# Swaps on a minibinder for chloramphenicol phosphotransferase

The target is chloramphenicol phosphotransferase, from bacteria.

Target sequence: MIVLNGGSSSGKSSIARSLQAQLPEPWLIFGIDGLIDSMPLALLQGDAGIELGGDGTVAVGGTFRRLEAAWMAGIAATALAGAPVIVDDVFLSGRNSQLRWTKALLDLDVLWAGVRCDPAEATARERARPDRTPGMAADQALRVHLGVHYDLELDTTRTPPADCARAIVQRLARSGR

Starting minibinder: NEAPVRAYHRYRRRVDQTMEDKEDFIRRRGGDNPDDPAIRRAKEDSARRIRRLVKRFYKEHLN

Predicted complex (target, then binder):
Amino acid sequence: MIVLNGGSSSGKSSIARSLQAQLPEPWLIFGIDGLIDSMPLALLQGDAGIELGGDGTVAVGGTFRRLEAAWMAGIAATALAGAPVIVDDVFLSGRNSQLRWTKALLDLDVLWAGVRCDPAEATARERARPDRTPGMAADQALRVHLGVHYDLELDTTRTPPADCARAIVQRLARSGR
Amino acid sequence: NEAPVRAYHRYRRRVDQTMEDKEDFIRRRGGDNPDDPAIRRAKEDSARRIRRLVKRFYKEHLN
């Protein structure tokens, strides 16, 4: 299976779609958007969703976290059953975010792909999206990679998503696929 | 620390407003008639917007 990590506006989701188009088998894409789409509205709008703690900590609530963990385990089971899987994620805690996936995917052969983009280019792409917090893309362009282990790194600053996907396909072929 | 708290309050306000706009729409139409297509559409649009707000906040601040 493949895990893609990259910041907001890095082109990561375009790479995932290009992989599906270039690979001969029907690869499944999983990301947090799909999980949130499957969640009950009452959880998402209520106090069991995203919480502000008394110490100013913002986090997902316990119920959300349990469903997320079950979802990650379900993805692992799907891949163990022989389905080809792409995970599209943003590691806001760098290595710590990766460790949650590493634990869930322990028995799987995972290609870890980093999707990098220069902070200046990520900022330019962010400005084209009217509902983004200014400066988030530049911060994420560096932060999401901190301490993260990759098998392959890609840079979308000057490389189209389709060419990045082709590099991943070639890496899969070299590993006997 | 203050940036995540400010972002949370903005997010919370947008979710609450989305729910209130839907409830105001239903009230102006005389109540929650489940067979009214306009009420069904208002509920679906509200739910879609709330999911979008959650996805953005999670991916920007929580993962």

Every structure and every outcome here is computed by a prediction model; none has been tested at the bench.

## Y8D/F57M/K59L/E60D

Problem: On the binder's helix 1, Y8 lies against the target's I50, E51, L52 and V58. On helix 2, F57 covers I50 and V58, K59 forms a salt bridge with D33, and E60 forms one with R132. What happens when these become D8, M57, L59 and D60?

Solution: The variant underperforms in silico by a wide margin, so the starting design remains the current lead. The model can't place the new side chains reliably, so no new contacts can be read. One likely factor is D8, which puts a charge where an aromatic ring met mostly nonpolar residues.

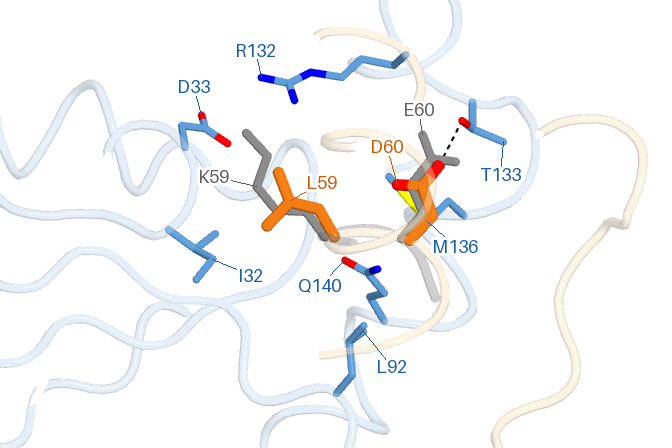
Close-up of E60D and K59L, with old side chains in gray, new ones in orange and target residues, including D33, R132 and Q140, in blue. Throughout, dashed lines are the polar contacts of just the one model drawn; the text counts only contacts that most of the models share.

## V5A/R51E/V54T/E60R

Problem: V5 touches the target's G56 from helix 1. On helix 2, R51 hydrogen-bonds to the backbone of D37 and M39, V54 sits against I36 and L44, and E60 pairs with R132. How does the design fare with A5, E51, T54 and R60?

Solution: Predicted affinity falls, and the current lead stays. The binder shifts on the target. A5 still meets G56, E51 touches only L41, T54 reaches L41, L44 and Q45, and R60 lies against T133 and M136. E51 probably hurts, since an acid can't replace arginine's hydrogen bonds and is poorly suited to a site near D37.

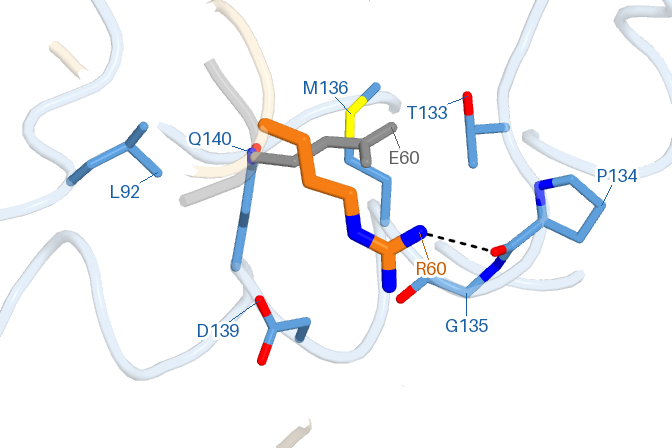
Close-up of E60R beside the target's T133, M136 and Q140.

## P4L/V54Y/Y58F/L62V

Problem: P4, early in helix 1, hardly meets the target's V58. On helix 2, V54 rests on I36 and L44; Y58 sits among I32, I36, V60 and F64 and hydrogen-bonds to E68; L62 covers I50, V58 and A59. What do L4, Y54, F58 and V62 change?

Solution: The variant outperforms the starting design in silico and becomes the current lead. L4 now rests on V58. Y54 spreads over I36, L44, G49, I50 and F64, and its side chain hydrogen-bonds to the backbone of G49. F58 keeps its nonpolar neighbors but gives up E68, while V62 meets V58 and V60. The larger, partly polar Y54 plausibly helps, though the four swaps arrive together and none can take the credit.

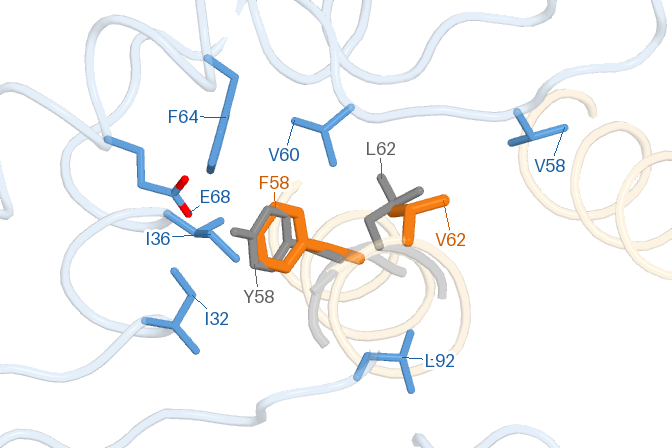
Close-up of Y58F and L62V near the target's I32, V58, V60, F64 and E68.

## Y8R/R51I/R52K/K59F

Problem: In the current lead, Y8 covers the target's I50, L52 and V58. R51 hydrogen-bonds to the backbone of I36, D37 and M39, R52 sits loosely near D131, and K59 holds D33 in a salt bridge. Can R8, I51, K52 and F59 take over?

Solution: This is a poorer predicted binder, and the lead is unchanged. R8 gains a salt bridge with D47, and F59 lies against I32, D33, I36 and V90. I51, however, makes only slight contact, and K52 makes none that lasts. The likely cost is polar: I51 can't make arginine's hydrogen bonds, and F59 can't pair with D33, although K55 now does.

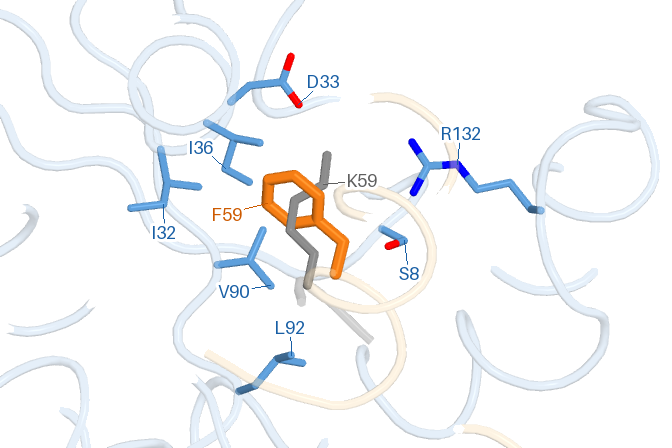
Close-up of K59F among the target's I32, D33, I36 and V90.

## M19I/Y54L/R56L/E60K

Problem: M19 on helix 1 touches the target's Q45. On helix 2, Y54 spans I36 to F64 and holds the backbone of G49, R56 hydrogen-bonds to the backbone of D131, and E60 hydrogen-bonds to T133. What follows from I19, L54, L56 and K60?

Solution: The swaps are expected to reduce affinity greatly, and the lead stands. The prediction is too uncertain to show what replaces the old contacts. A reasonable inference is that L54 and L56 both lose polar groups that had been bonding to the target.

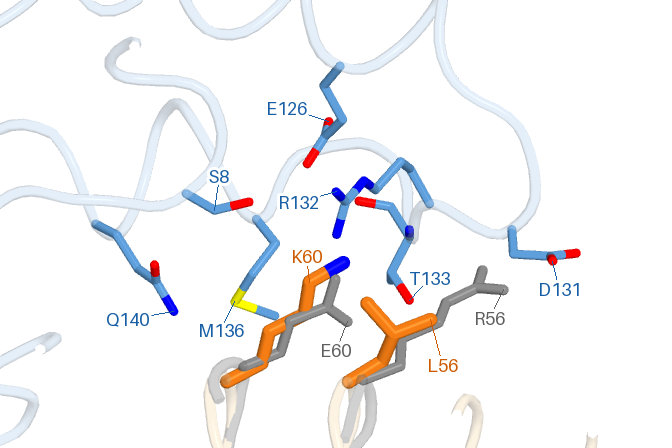
Close-up of E60K and R56L near the target's D131, R132, T133 and M136.

## Y11I/R52Y/K55R/N63Q

Problem: Y11 on helix 1 rests on the target's I50, and R52 on helix 2 is near D131 with little contact. K55 pairs with D37, and N63, at the binder's end, hydrogen-bonds to D89 and to the backbone of V90. Do I11, Y52, R55 and Q63 serve as well?

Solution: Predicted affinity falls sharply, so the lead is kept. No dependable placement emerges. K55R preserves the positive charge, so loss of charge at that position can't be the explanation. The longer Q63 may fit less well among N63's polar partners, but the step doesn't isolate it.

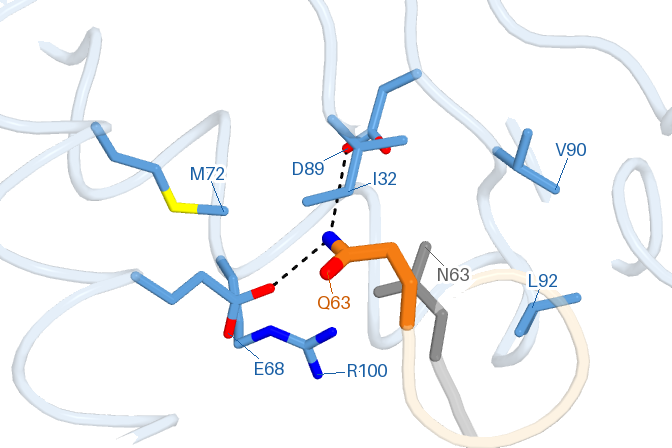
Close-up of N63Q near the target's D89, V90 and R100.

## Y8E/R51W/Y54F/K59D

Problem: Y8 lies over the target's I50, L52 and V58, and R51 reaches the backbone of I36, D37 and M39. Y54 combines broad packing with a hydrogen bond to the backbone of G49, and K59 pairs with D33. What if these are E8, W51, F54 and D59?

Solution: The variant is predicted to weaken binding by a large margin and is set aside. The new interface isn't reliably resolved. K59D offers the plainest suspect: it swaps a salt bridge for two acids, D59 and the target's D33, that would repel each other.

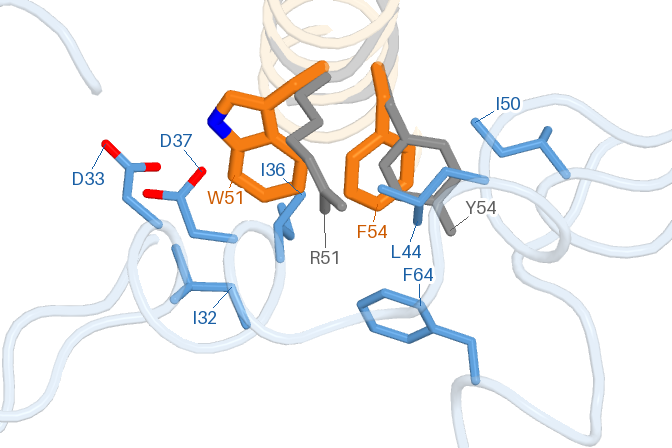
Close-up of Y54F and R51W, with the variant laid onto the earlier design's pose, near the target's I36, D37, L44, I50 and F64.

## L4V/Y8L/R56Q/F57M

Problem: L4 and Y8 on helix 1 both cover the target's V58, and Y8 also meets I50 and L52. On helix 2, R56 hydrogen-bonds to the backbone of D131, and F57 lies on I50 and V58. How much survives with V4, L8, Q56 and M57?

Solution: The variant underperforms in silico, and the current lead carries on. V4 and L8 keep the listed contacts of the residues they replace. Q56 has only a loose hold near D131 and R132, and M57 keeps I50 but leaves V58. The loss of arginine's charge beside D131 and of the aromatic ring at 57 may both contribute.

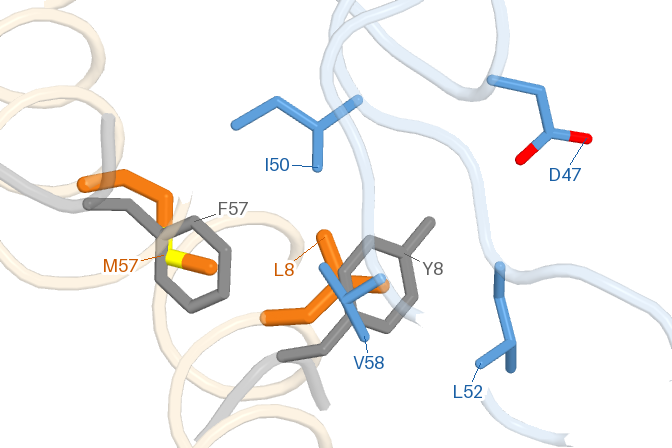
Close-up of Y8L and F57M near the target's I50, L52 and V58.

## V15I/E23D/R48D/E60D

Problem: V15 on helix 1 touches the target's Q45. E23 on helix 1 and R48 on helix 2 have no lasting contact with the target. E60 on helix 2 hydrogen-bonds to T133 and rests on M136. What do I15, D23, D48 and D60 do?

Solution: The swaps are expected to enhance affinity, and this variant becomes the current lead. I15 still meets Q45, D23 and D48 remain without contacts, and D60 hydrogen-bonds to Q140 instead. I50 gains L44, while R51 loses its hydrogen bonds to the target's backbone. These contacts don't explain the gain, and no single swap can be credited.

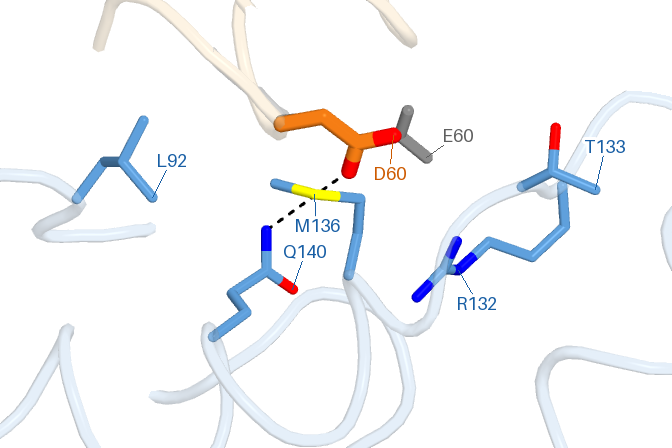
Close-up of E60D near the target's T133, M136 and Q140.

## H9Y/Y11F/K55Q/F58Y

Problem: H9 on helix 1 only grazes the target's L52, while neighboring Y11 rests on I50. On helix 2, K55 pairs with D37, and F58 sits among I32, I36, V60 and F64. What do Y9, F11, Q55 and Y58 offer?

Solution: This is a much poorer predicted binder, and the lead remains. Several contacts are kept or added: Y9 covers L52, F11 keeps I50, and Y58 hydrogen-bonds to E68. Q55 still hydrogen-bonds to D37 but has no charge to pair with it. That lost salt bridge may matter, as may the loss elsewhere of R12's salt bridge with D47.

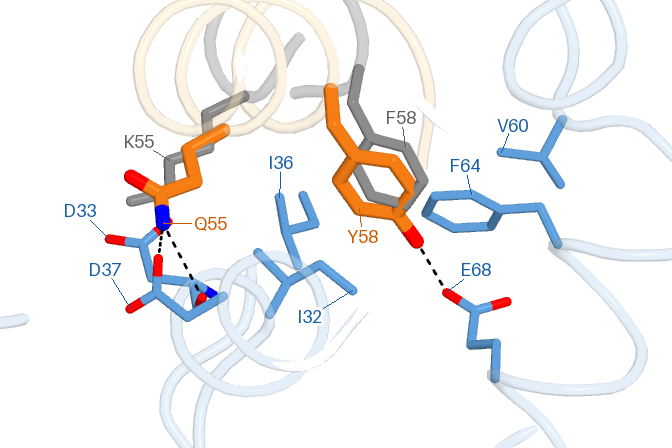
Close-up of F58Y and K55Q near the target's D33, D37, V60, F64 and E68.

## R14K/K55Y/F57Y/K59Y

Problem: R14 on helix 1 makes no steady contact. On helix 2, K55 pairs with the target's D37 and K59 with D33, while F57 covers I50 and V58. Can K14, Y55, Y57 and Y59 hold the same surface?

Solution: Predicted affinity drops steeply, and the lead is retained. The model gives no trustworthy view of the new side chains. The likeliest problem is electrostatic: two lysines that answered two target acids are gone, and tyrosine normally carries no charge to replace them.

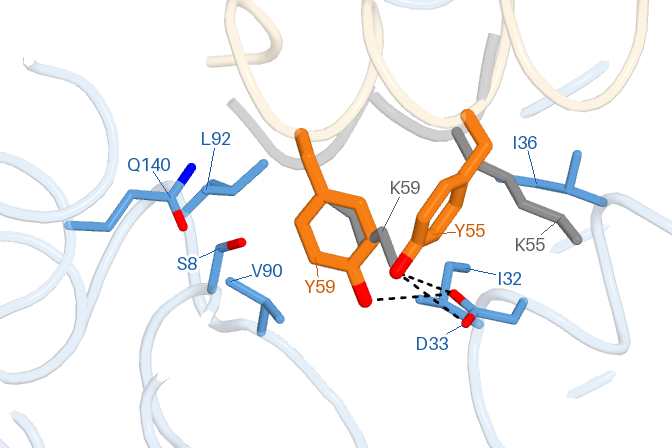
Close-up of K59Y and K55Y near the target's I32, D33, I36 and Q140.

## N1S/Y8F/Y54W/K59Q

Problem: N1, at the binder's start, is only loosely near the target's G56. Y8 covers I50, L52 and V58; Y54 packs broadly and hydrogen-bonds to the backbone of G49; K59 pairs with D33. How do S1, F8, W54 and Q59 compare?

Solution: The variant is predicted to weaken binding substantially, so it isn't carried forward. S1 makes no lasting contact, F8 matches Y8, and W54 keeps all of Y54's packing but not the bond to G49. Q59 hydrogen-bonds to D33 without a salt bridge. The shape of the packing hardly changes, so the lost polar and charged contacts are the likelier cause.

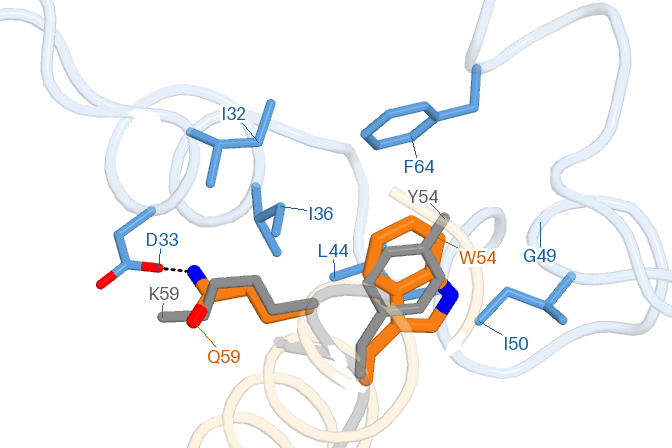
Close-up of Y54W and K59Q near the target's D33, I36, G49, I50 and F64.

## Y54I/F58Q/K59V/H61I

Problem: All four positions lie on helix 2. Y54 holds G49 and its nonpolar surroundings, F58 is set among the target's I32, I36, V60 and F64, K59 pairs with D33, and H61 rests on M136. What becomes of them as I54, Q58, V59 and I61?

Solution: The variant underperforms by a large margin in silico, and the lead doesn't change. Its contacts can't be read with confidence. The chemistry looks reversed at two neighboring sites: Q58 brings polarity to a greasy pocket, and V59 removes the charge that faced D33.

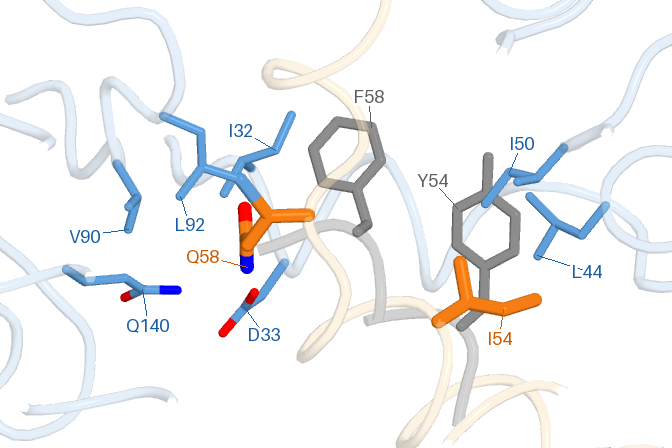
Close-up of F58Q and Y54I near the target's I32, D33, L44 and I50.

## A47D/Y54L/F57D/V62A

Problem: Along helix 2, A47 touches the target's L41, Y54 spans I36 to F64, F57 covers I50 and V58, and V62 meets V58 and V60. What happens with D47, L54, D57 and A62?

Solution: A large loss of affinity is expected, and the current lead holds. The new arrangement is unresolved. D47 and D57 place charges where the old residues met nonpolar side chains, which is probably unfavorable.

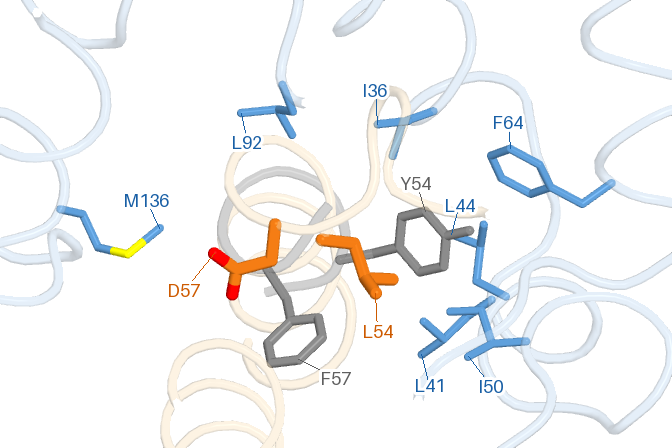
Close-up of Y54L and F57D near the target's I36, L41, L44, I50 and F64.

## Y11F/Y54V/F58Y/D60E

Problem: Y11 on helix 1 rests on the target's I50. On helix 2, Y54 packs widely and holds G49, F58 fills its nonpolar pocket, and D60 hydrogen-bonds to Q140. Do F11, V54, Y58 and E60 improve on this?

Solution: Predicted affinity falls, and the lead stays in place. F11 keeps I50, Y58 adds a hydrogen bond to E68, and E60 forms a salt bridge with R132. V54 retains only I36 and L44. Its smaller, nonpolar side chain may give up more than the new polar contacts return.

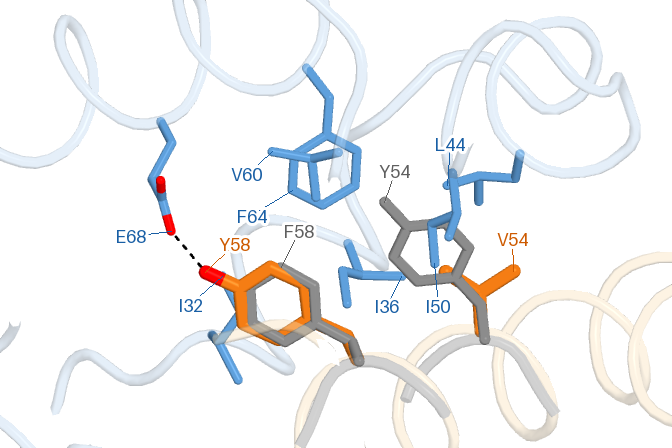
Close-up of F58Y and Y54V near the target's I36, L44, I50, F64 and E68.

## L4V/R51Y/R56D/V62K

Problem: L4 on helix 1 rests on the target's V58. On helix 2, R51 has only slight contact near D37, R56 sits close to the like-charged R129, and V62 meets V58 and V60. What do V4, Y51, D56 and K62 bring?

Solution: This is a far poorer predicted binder, and the lead is unchanged. V4 keeps V58, Y51 gains L41 and other neighbors, and D56 pairs with R129 but lies near D131. K62 pairs with E68 yet leaves V58 and V60 and comes close to R100. N63 also loses its bonds to D89, V90 and S97. Placing a charge at 62 is a plausible cause.

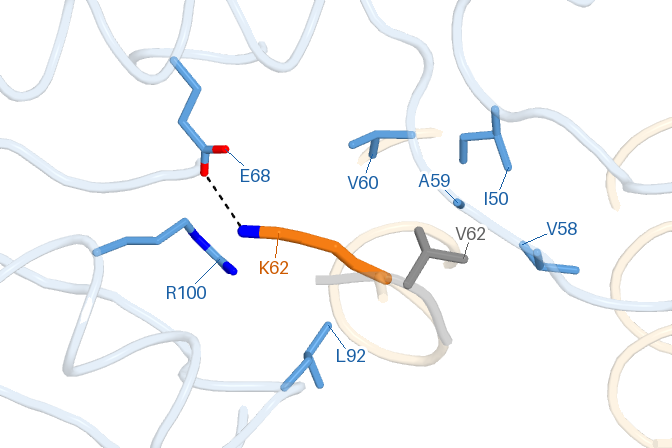
Close-up of V62K near the target's V58, V60, E68, L92 and R100.

## I15L/I50V/R51E/D60E

Problem: I15 on helix 1 touches the target's Q45. On helix 2, I50 covers L41, L44 and Q45, R51 is loosely placed near D37, and D60 hydrogen-bonds to Q140. Can L15, V50, E51 and E60 stand in?

Solution: Affinity is predicted to fall heavily, and the lead goes forward as it is. No reliable contacts can be assigned. E51 would bring a negative charge toward D37, a likely penalty, while V50 offers less nonpolar surface.

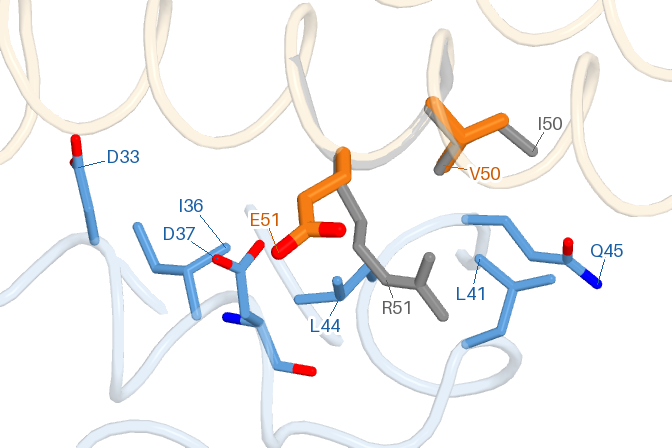
Close-up of R51E and I50V, with the variant laid onto the earlier design's pose, near the target's D37, L41, L44 and Q45.

## Y54V/F58Y/D60E/V62I

Problem: These helix 2 residues are Y54, which holds G49 and its nonpolar neighbors; F58, in the pocket of I32, I36, V60 and F64; D60, bonded to the target's Q140; and V62, against V58 and V60. What do V54, Y58, E60 and I62 do together?

Solution: The variant is a poorer predicted binder and doesn't replace the lead. V54 keeps just I36 and L44. Y58 gains E68 but leaves I36, E60 turns to T133 and M136, and I62 meets V58 and A59. The reduced reach of V54 again fits the result, without proving the cause.

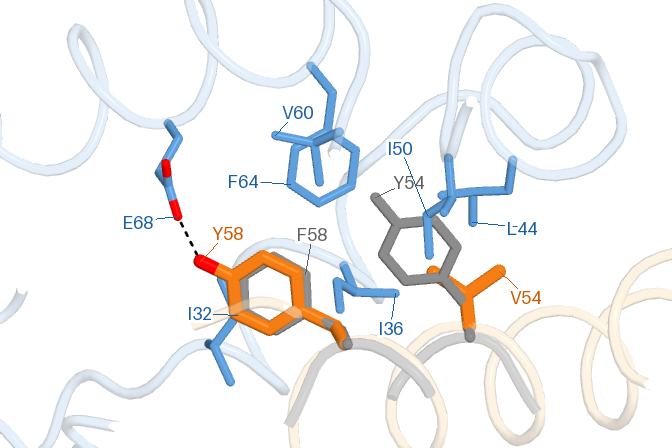
Close-up of F58Y and Y54V near the target's I36, L44, V60, F64 and E68.

## The best design

The overall best is the V15I/E23D/R48D/E60D variant, which also carries P4L/V54Y/Y58F/L62V. It outperforms the starting design in silico by a wide margin.

Final minibinder: NEALVRAYHRYRRRIDQTMEDKDDFIRRRGGDNPDDPAIRRAKEDSADRIRRLYKRFFKDHVN

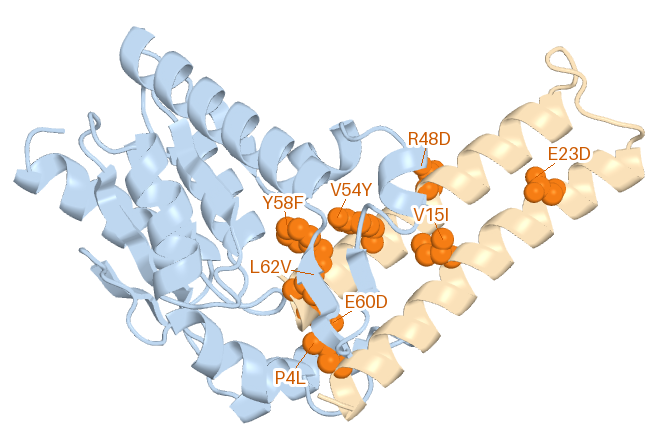
The whole final complex, with the target in pale blue, the binder in pale orange and the side chains that differ from the start as orange spheres.

## What this target wants from a binder

The predictions favor a nonpolar, largely aromatic core flanked by positive charge. Y8, F57 and F58 cover the target's nonpolar surface around I50, V58, V60 and F64, with L4 and V62 at its edge. Charged swaps at 8, 57 and 62 all sit in losing variants. Tyrosine at 58 gains E68, yet no variant that restores it improves on the lead.

Y54 is the favored choice at its position: it joins broad packing to a hydrogen bond with G49. Leucine, isoleucine, valine, phenylalanine and tryptophan there all appear in weaker predicted binders, always alongside other swaps.

K55 and K59 answer the acids D37 and D33. Keep lysine at both; neutral or acidic replacements do poorly in company, and even arginine at 55 does. At the binder's end, N63 suits a polar cluster around D89, V90, S97 and R100.

Some positions stay open. D60 appears in both a failing and a winning set, so its value seems to depend on context. R51 has little contact in the final design, but none of its tested replacements helps, and glutamate near D37 looks especially risky. Because swaps came in groups, these are leanings rather than isolated effects.